User: A methionine sits amid the residues that this minibinder covers on its target, a bacterial SCP2 domain-containing protein. How do the two fit together?

Target: MRVAVFPSDEWLRIYRDRINGSHEYREAALQWEGGIAFVFEAEPNKGVPDDLWAWMDLWHGECRDAHMIEPDGGAAAPYVIRAPYTRWKDVLHGDLDPVKGMMQGKLKLQGDLPTIIRYVRAANELVHLTMTVPTEFLDEAYAR

Starting binder: MTLKELEELRELLYDKFDEFVKNKKKEYGLSDDSAFYILVEKLSDDDIDAAISYYEAIRDVERRIEEKKKAQ

The two are predicted to dock like this:
């Protein structure tokens, strides 16, 4: 099984497949409408010299598209979530609940948090599914 | 609690959280469509704790609903 670098187009392609294969996600997110842009803010001292942007088109229990995008390319998305790259590693390690993180200012949400909370079961499944992707973290690949 | 009562409690908690966010935005002079992170920059530690308490209650009720569905 080949590991994919987080974040990358390959990682997002695998993640999309995991989402679309999850009955739990489909059921929990059946009414969800809104794509999400993710911003992995630069941490040059950790091998991430520039902000990285990802797009995920989440709609009615499916992920219809997922890929890296140009910086600022998703700024008009219904949901934009920004955090330093290493904060996203904490999410993928299960060390940071992203919804709590939004409330605590650890992740910066542009979008409607009350709507996100109505889909807490879907959010939990999305985090769980990230842990199913064979992952090499960008900063660790770079540091070799 | 029955499944119906749990589902009603969940809706009440959603409504309470909606009100909490709306009232806090109003308290700090933010429009309804202001980015949530701007509100977080203004919230006190007590307000953040309250928001988390709503979230944790919603998580618990959702878990109990799923347990009831599995038990039929």
């Amino acid at each position: 099984m080949r590991v994919a670098v987080f974040p990358s187009d390959e990682w997002l392609r695998i993640y999309r497949d995991r989402i679309n294969g999850s009955h739990e996600y489909r059921e929990a997110a059946l009414q969800w409408e809104g794509g999400i842009a993710f911003v992995f803010e630069a941490e040059p001292n950790k091998g991430v010299p520039d902000d990285l942007w990802a797009w995920m088109d989440l709609w009615h229990g499916e992920c219809r598209d997922a890929h890296m995008i140009e910086p600022d390319g998703g700024a008009a998305a219904p949901y934009v979530i920004r955090a330093p790259y290493t904060r996203w590693k904490d999410v993928l390690h299960g060390d940071l609940d992203p919804v709590k993180g939004m409330m605590q200012g650890k992740l910066k949400l542009q979008g409607d948090l009350p709507t996100i909370i109505r889909y807490v079961r879907a959010a939990n499944e999305l985090v769980h599914l990230t842990m199913t992707v064979p992952t090499e973290f960008l900063d660790e690949a770079y540091a070799r | 609690m029955t499944l119906k009562e749990l589902e009603e409690l969940r809706e009440l908690l959603y409504d309470k959280f909606d009100e909490f966010v709306k009232n806090k935005k109003k308290e700090y002079g933010l429009s309804d469509d202001s980015a949530f992170y701007i509100l977080v920059e203004k919230l006190s530690d007590d307000d953040i704790d309250a928001a988390i308490s709503y979230y944790e209650a919603i998580r618990d009720v959702e878990r109990r609903i799923e347990e009831k569905k599995k038990a039929q």

Reply: All structures and outcomes here are computed, not measured. Residues numbered 97 and above are the target's; lower numbers are the binder's.

That methionine, Met103, forms a nonpolar patch with Leu113, Pro114 and Ile117. Binder helix 1 lies against this patch and Arg118, helix 2 pairs with the backbone of a strand at Leu109, and helix 3 runs from Gln104 to Arg121.

User: What happens with aspartate in place of both Phe17 and Glu56, threonine in place of Ile58 and lysine in place of Glu62?

Reply: Predicted affinity is far lower, and no reliable pose emerges. Originally Phe17 covers the patch, Glu56 pairs with Lys100, Ile58 touches Ile117 and Glu62 meets Val120 and Arg121. Burying a charge at 17 could be costly, but the edits share the blame.

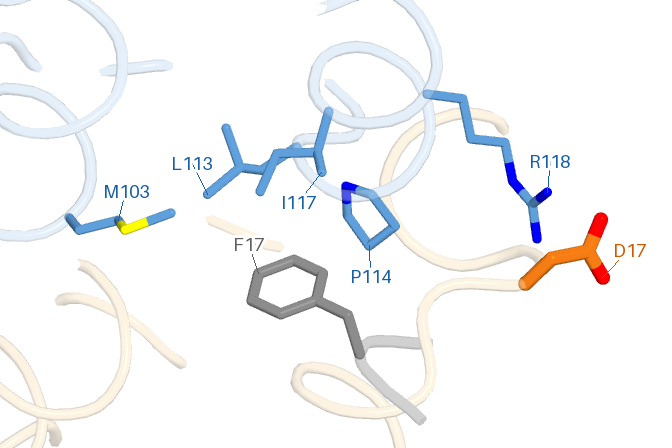
Aspartate (orange) in place of Phe17 (gray), overlaid on the earlier pose near target Met103 and Ile117 (blue). The close-ups each come from a single predicted structure, whose polar contacts are dashed; the text goes by what most predictions agree on, which may be fewer bonds.

User: And leucine in place of Phe17, with glutamine in place of Ala51?

Reply: The pair is expected to help, and this design becomes the current lead. Leu17 keeps only Ile117 of the ring's partners, while Gln51 in helix 3 touches Met103 as alanine does. These contacts explain neither the gain nor which edit supplies it.

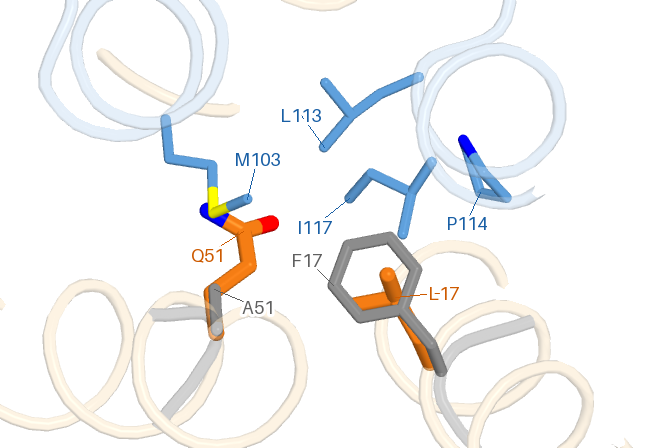
Leucine in place of Phe17 and glutamine in place of Ala51, beside target Met103 and Ile117.

User: Phenylalanine in place of Tyr55?

Reply: Predicted affinity is lower. This helix 3 ring still rests on Val99, Lys100, Met103, Ile117 and Val120, but without its hydroxyl it loses the hydrogen bond to Asp97, the likely cost.

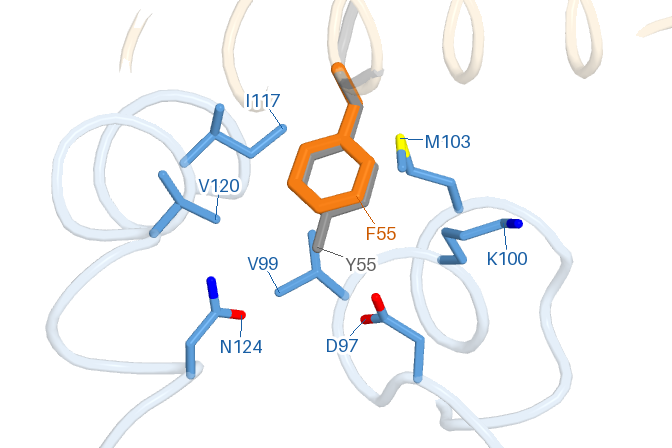
Phenylalanine in place of Tyr55, among target Asp97, Met103 and Val120.

User: How about glutamate in place of Tyr37?

Reply: That is expected to hurt. Tyr37, in helix 2, lies along Lys108 and makes a backbone hydrogen bond with Leu109. The edited binder sits differently, with glutamate only grazing Val120, Arg121 and Asn124.

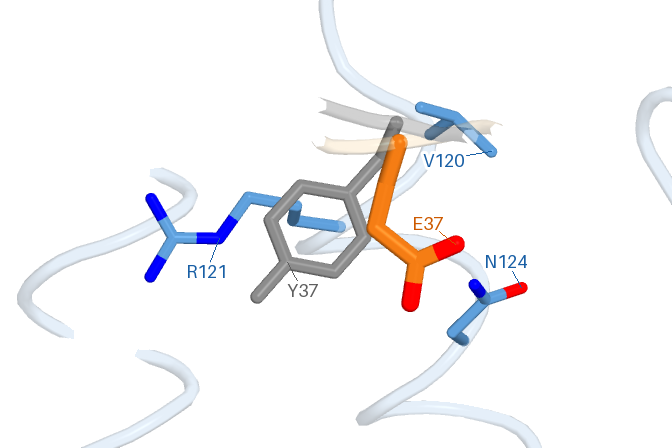
Glutamate in place of Tyr37 near target Val120, Arg121 and Asn124, with the old binder overlaid on the new pose.

User: Arginine in place of Leu17?

Reply: Predicted affinity is much lower, with no dependable pose. Leu17 rests against Ile117, a greasy surface that probably accommodates a charge poorly.

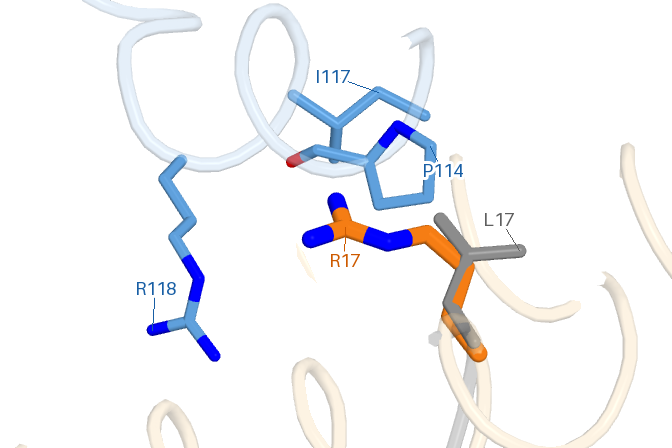
Arginine in place of Leu17, overlaid on the earlier pose near target Ile117 and Arg118.

User: What does histidine in place of Tyr14 do?

Reply: It is expected to hurt badly. Tyr14, in helix 1, lies against Arg118 and hydrogen-bonds to its backbone. The smaller, more polar ring may cover arginine less well, though no trustworthy pose is available to check.

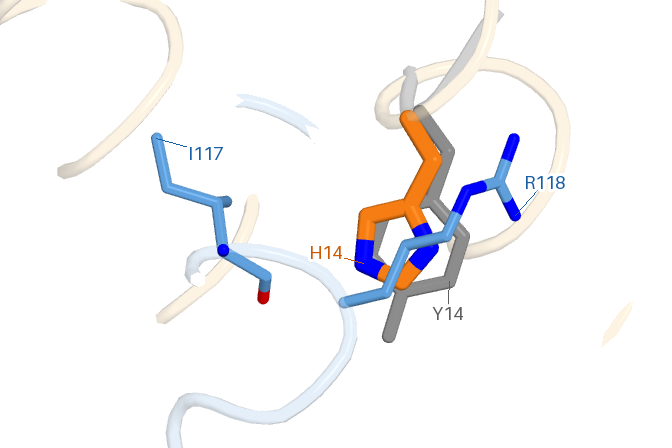
Histidine in place of Tyr14, overlaid on the earlier pose beside target Ile117 and Arg118.

User: Leucine in place of Ala35?

Reply: Predicted affinity is lower. Either side chain touches Gln110 from this binder loop, and Tyr37 now reaches Gln110 too, so the contacts leave the loss unexplained.

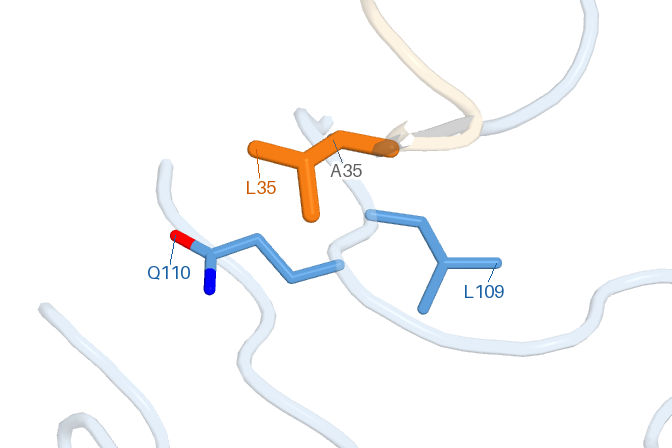
Leucine in place of Ala35, beside target Leu109 and Gln110.

User: And phenylalanine in place of Tyr14?

Reply: Predicted affinity is higher, making this the current lead. The ring stays on Arg118, although the hydrogen bond goes and Tyr55 loses contact with Lys100. The hydroxyl appears dispensable here, perhaps because its bond does not repay the cost of shedding water.

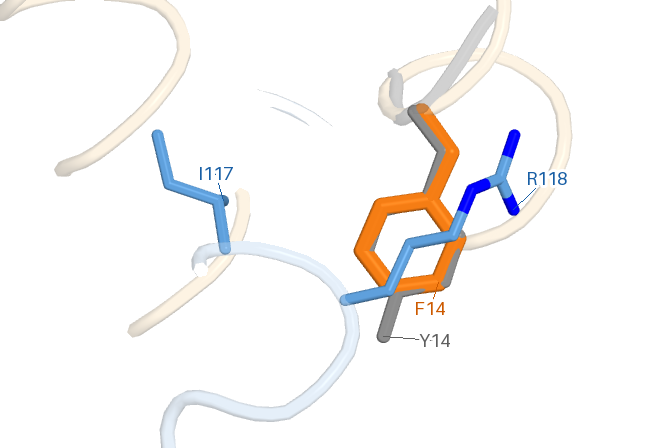
Phenylalanine in place of Tyr14, beside target Ile117 and Arg118.

User: What about arginine in place of Glu11 and isoleucine in place of Glu62?

Reply: Together they are expected to hurt greatly, leaving the binder's placement uncertain. In the current lead, Glu11 forms a salt bridge with Arg118 and Glu62 lies against Val120 and Arg121. Removing acids and adding positive charge near those arginines is plausibly unfavorable.

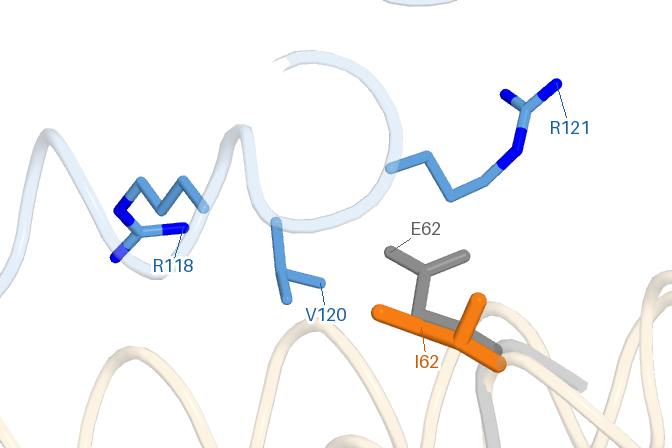
Isoleucine in place of Glu62, overlaid on the earlier pose near target Val120 and Arg121.

User: Tyrosine in place of Gln51?

Reply: Predicted affinity is far lower. Tyrosine keeps Met103 and adds Leu113 and Ile117, while Lys100 trades contact with Ile52 for Tyr55 and Glu56. The bulky ring may disturb how helix 3 sits, but the contacts give no clear reason.

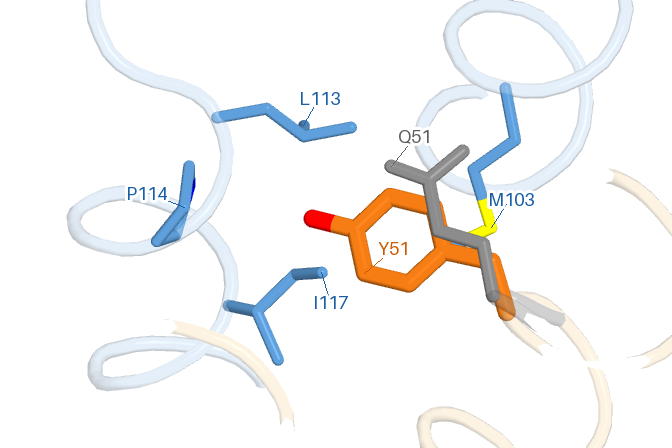
Tyrosine in place of Gln51, beside target Met103, Leu113 and Ile117.

User: How does a design fare with tyrosine in place of Ala35, leucine in place of Tyr55, and lysine in place of both Ile52 and Glu62?

Reply: Its predicted affinity is much lower, with no convincing pose. In the current lead, Ala35 touches Gln110, Ile52 meets Lys100, Met103 and Gln104, Tyr55 bonds to Asp97, and Glu62 meets Arg121. Losing the ring and bringing lysines near positive residues could both contribute.

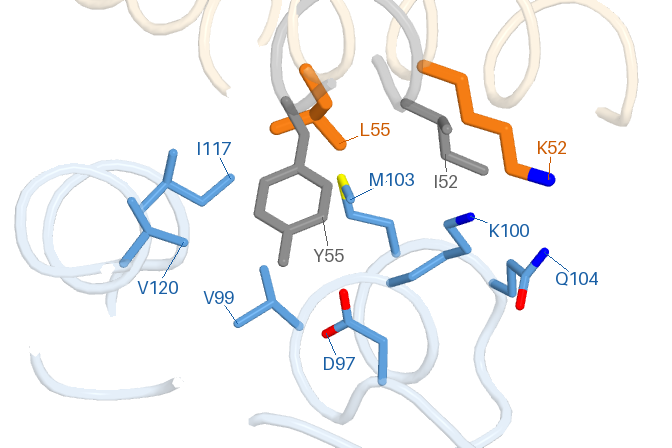
Leucine in place of Tyr55 and lysine in place of Ile52, overlaid on the earlier pose near target Asp97, Lys100 and Met103.

User: Histidine in place of Tyr37?

Reply: This is expected to help greatly, and it joins the current lead. Histidine preserves both the Lys108 contact and the backbone bond to Leu109, while Asp18 loses its salt bridge to Arg118. A compact ring may suit the strand's edge, though the contacts do not account for so large a gain.

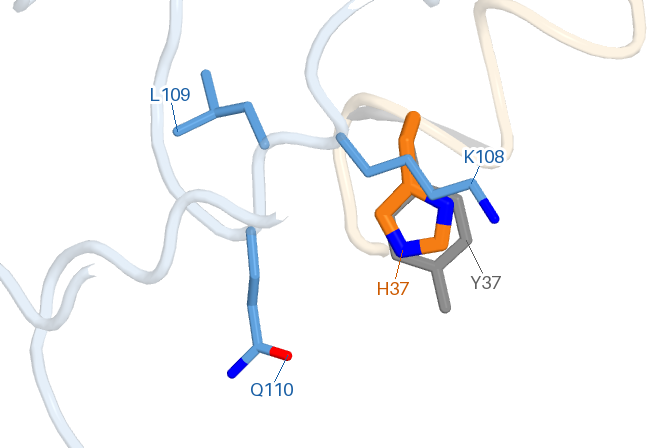
Histidine in place of Tyr37, beside target Lys108, Leu109 and Gln110.

User: Leucine in place of Phe14, with histidine in place of Tyr55?

Reply: Predicted affinity is far lower, and the binder shifts. Position 14 leaves Arg118 for Gln104. His55 gives up Asp97, bonds to the backbone of Met102 and touches Met103 and Leu113. One or both original rings may help set the orientation.

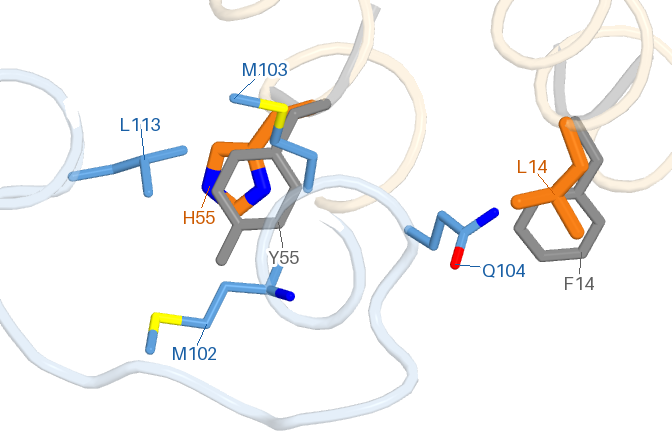
Histidine in place of Tyr55 and leucine in place of Phe14 near target Met102 and Gln104, with the old binder overlaid on the new pose.

User: What about aspartate in place of Phe14, alanine in place of His37, leucine in place of Gln51 and tryptophan in place of Tyr55?

Reply: The combination is expected to hurt severely. In a changed pose, Asp14 leaves Arg118 and just brushes Gln104, and Ala37 leaves the strand for Val120 and Asn124. Leu51 stays on Met103, while Trp55 loses Asp97 and meets Met103, Leu113 and Pro114. No single edit can be blamed.

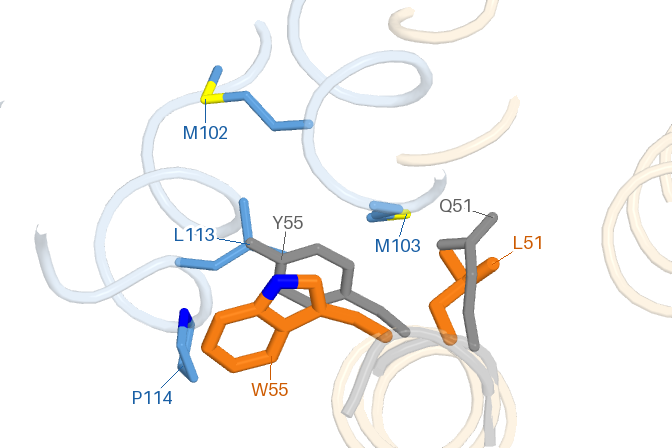
Tryptophan in place of Tyr55 and leucine in place of Gln51 near target Met103 and Leu113, with the old binder overlaid on the new pose.

User: Alanine in place of Val40?

Reply: Predicted affinity is essentially unchanged, and the current lead keeps valine. Val40 rests on Met103 from helix 2, whereas alanine only skims Met102 and Met103, suggesting that this contact adds little.

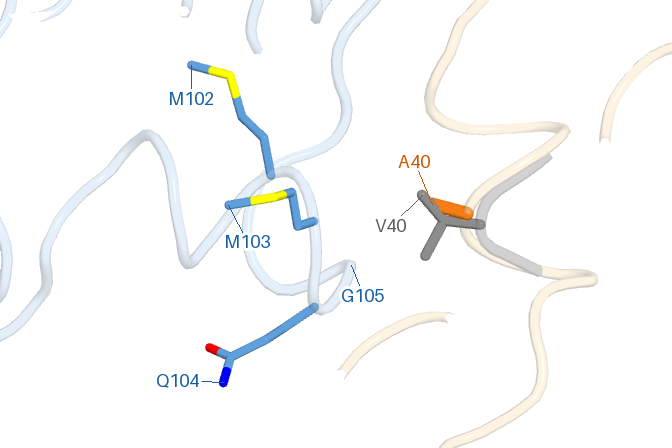
Alanine in place of Val40, near target Met102 and Met103.

User: And leucine in place of Phe14 on its own?

Reply: That alone is expected to hurt greatly. Leucine still touches Arg118 and adds Ile117, but Asp15 loses its salt bridge to Arg118, and Lys69 comes near the like-charged Arg121. A flat, nonpolar ring probably fits against arginine better than a branched chain does.

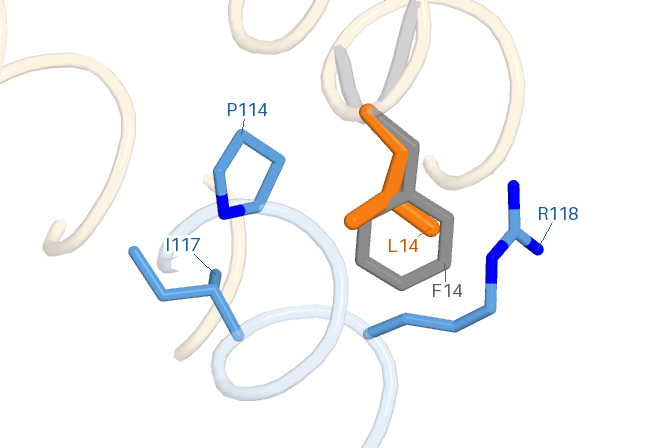
Leucine in place of Phe14, beside target Ile117 and Arg118.

User: How about alanine in place of both Glu11 and Gln51, proline in place of Tyr55 and arginine in place of Ile58?

Reply: Predicted affinity is much lower, and the pose changes. Ala11 loses Arg118, Ala51 hardly reaches Met103, and Pro55 touches only Met103 and Leu113. Arg58 leaves Ile117 to bond with the backbone of Met103 and Gln104. Proline may also strain helix 3, but its effect is not isolated.

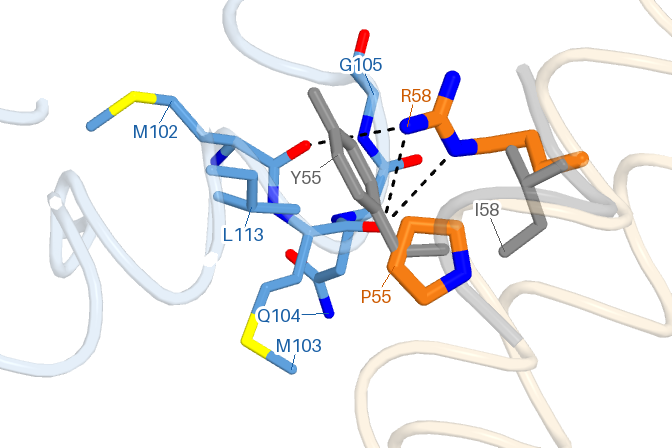
Proline in place of Tyr55 and arginine in place of Ile58 near target Met103 and Gln104, with the old binder overlaid on the new pose.

User: Tyrosine in place of Phe14, with leucine in place of Gln51?

Reply: These are expected to hurt a great deal. Tyr14 regains its hydrogen bond to the Arg118 backbone, and Leu51 touches Met103 as glutamine does. The result fits the earlier preference for phenylalanine, but leucine's share is unknown.

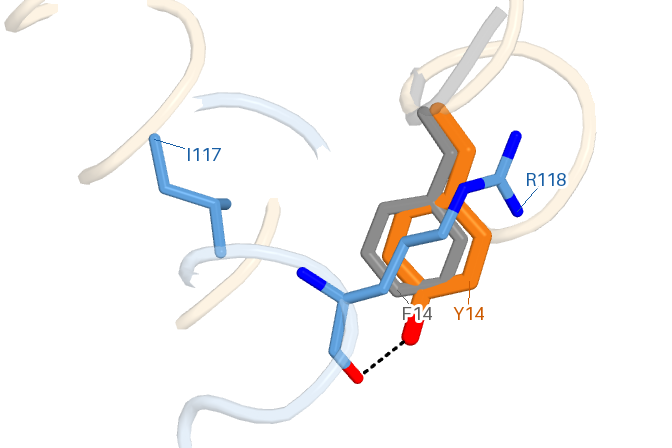
Tyrosine in place of Phe14, beside target Ile117 and Arg118.

User: What about asparagine in place of Asp33, glycine in place of Gln51, serine in place of Arg59 and glutamine in place of Glu66?

Reply: Predicted affinity is higher, so this design becomes the current lead. Loop position 33 has no lasting target contact either way, and Gly51 only grazes Met103. Ser59 loses the salt bridge to Asp97 and most contact with Val120, while Gln66 rests on Arg121 without the former charge pairing. Elsewhere, Asp18 replaces Asp15 as a partner of Arg118, Glu56 settles against Lys100, and Tyr55 loses Met103. These changes do not clearly explain the gain or single out an edit.

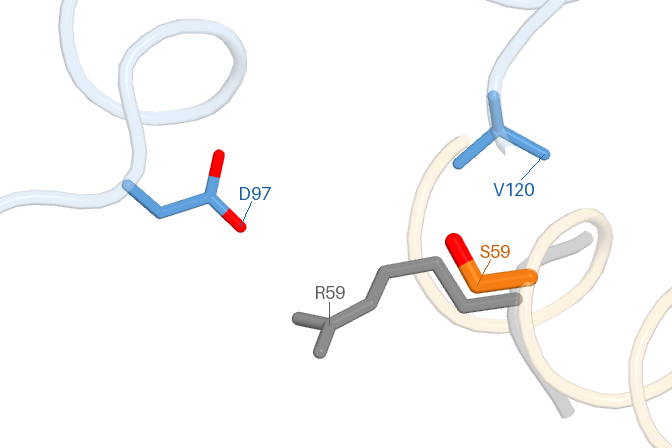
Serine in place of Arg59, near target Asp97 and Val120.

User: Which design comes out best overall?

Reply: That one, with predicted affinity far higher than the start and a confidently modelled interface. It carries forward Phe14, Leu17, Asn33, His37, Gly51, Ser59 and Gln66.

Final binder: MTLKELEELRELLFDKLDEFVKNKKKEYGLSDNSAFHILVEKLSDDDIDAGISYYEAISDVERRIQEKKKAQ

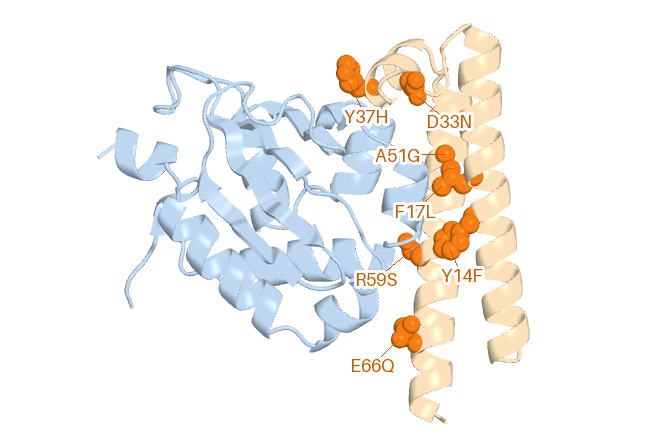
The final complex, with the target pale blue, the binder pale orange and side chains that differ from the start as orange spheres.

User: So what does this target want from a binder?

Reply: On helix 1, the predictions favor phenylalanine at 14 against Arg118, over tyrosine, leucine or histidine, and a nonpolar residue such as leucine at 17 against Ile117. Acids at 11 and 18 pair with Arg118 in the best design, though neither is tested alone.

On helix 2, they favor backbone pairing of Phe36 and residue 37 with Leu109, with histidine the best tried at 37. Alanine fares better than leucine at nearby 35, and 40 accepts valine or alanine.

On helix 3, they favor tyrosine at 55, its ring on nonpolar surface and its hydroxyl reaching Asp97. Ile52, Glu56, Ile58 and Glu62 remain in contact around it, but their individual worth is untested.

The predictions argue against charge at 17, glutamate at 37, a bulky ring at 51 and, less certainly, positive residues facing the target's arginines and Lys100. They also warn against chasing extra contacts: a hydroxyl's hydrogen bond goes with higher predicted affinity at 55, but lower at 14.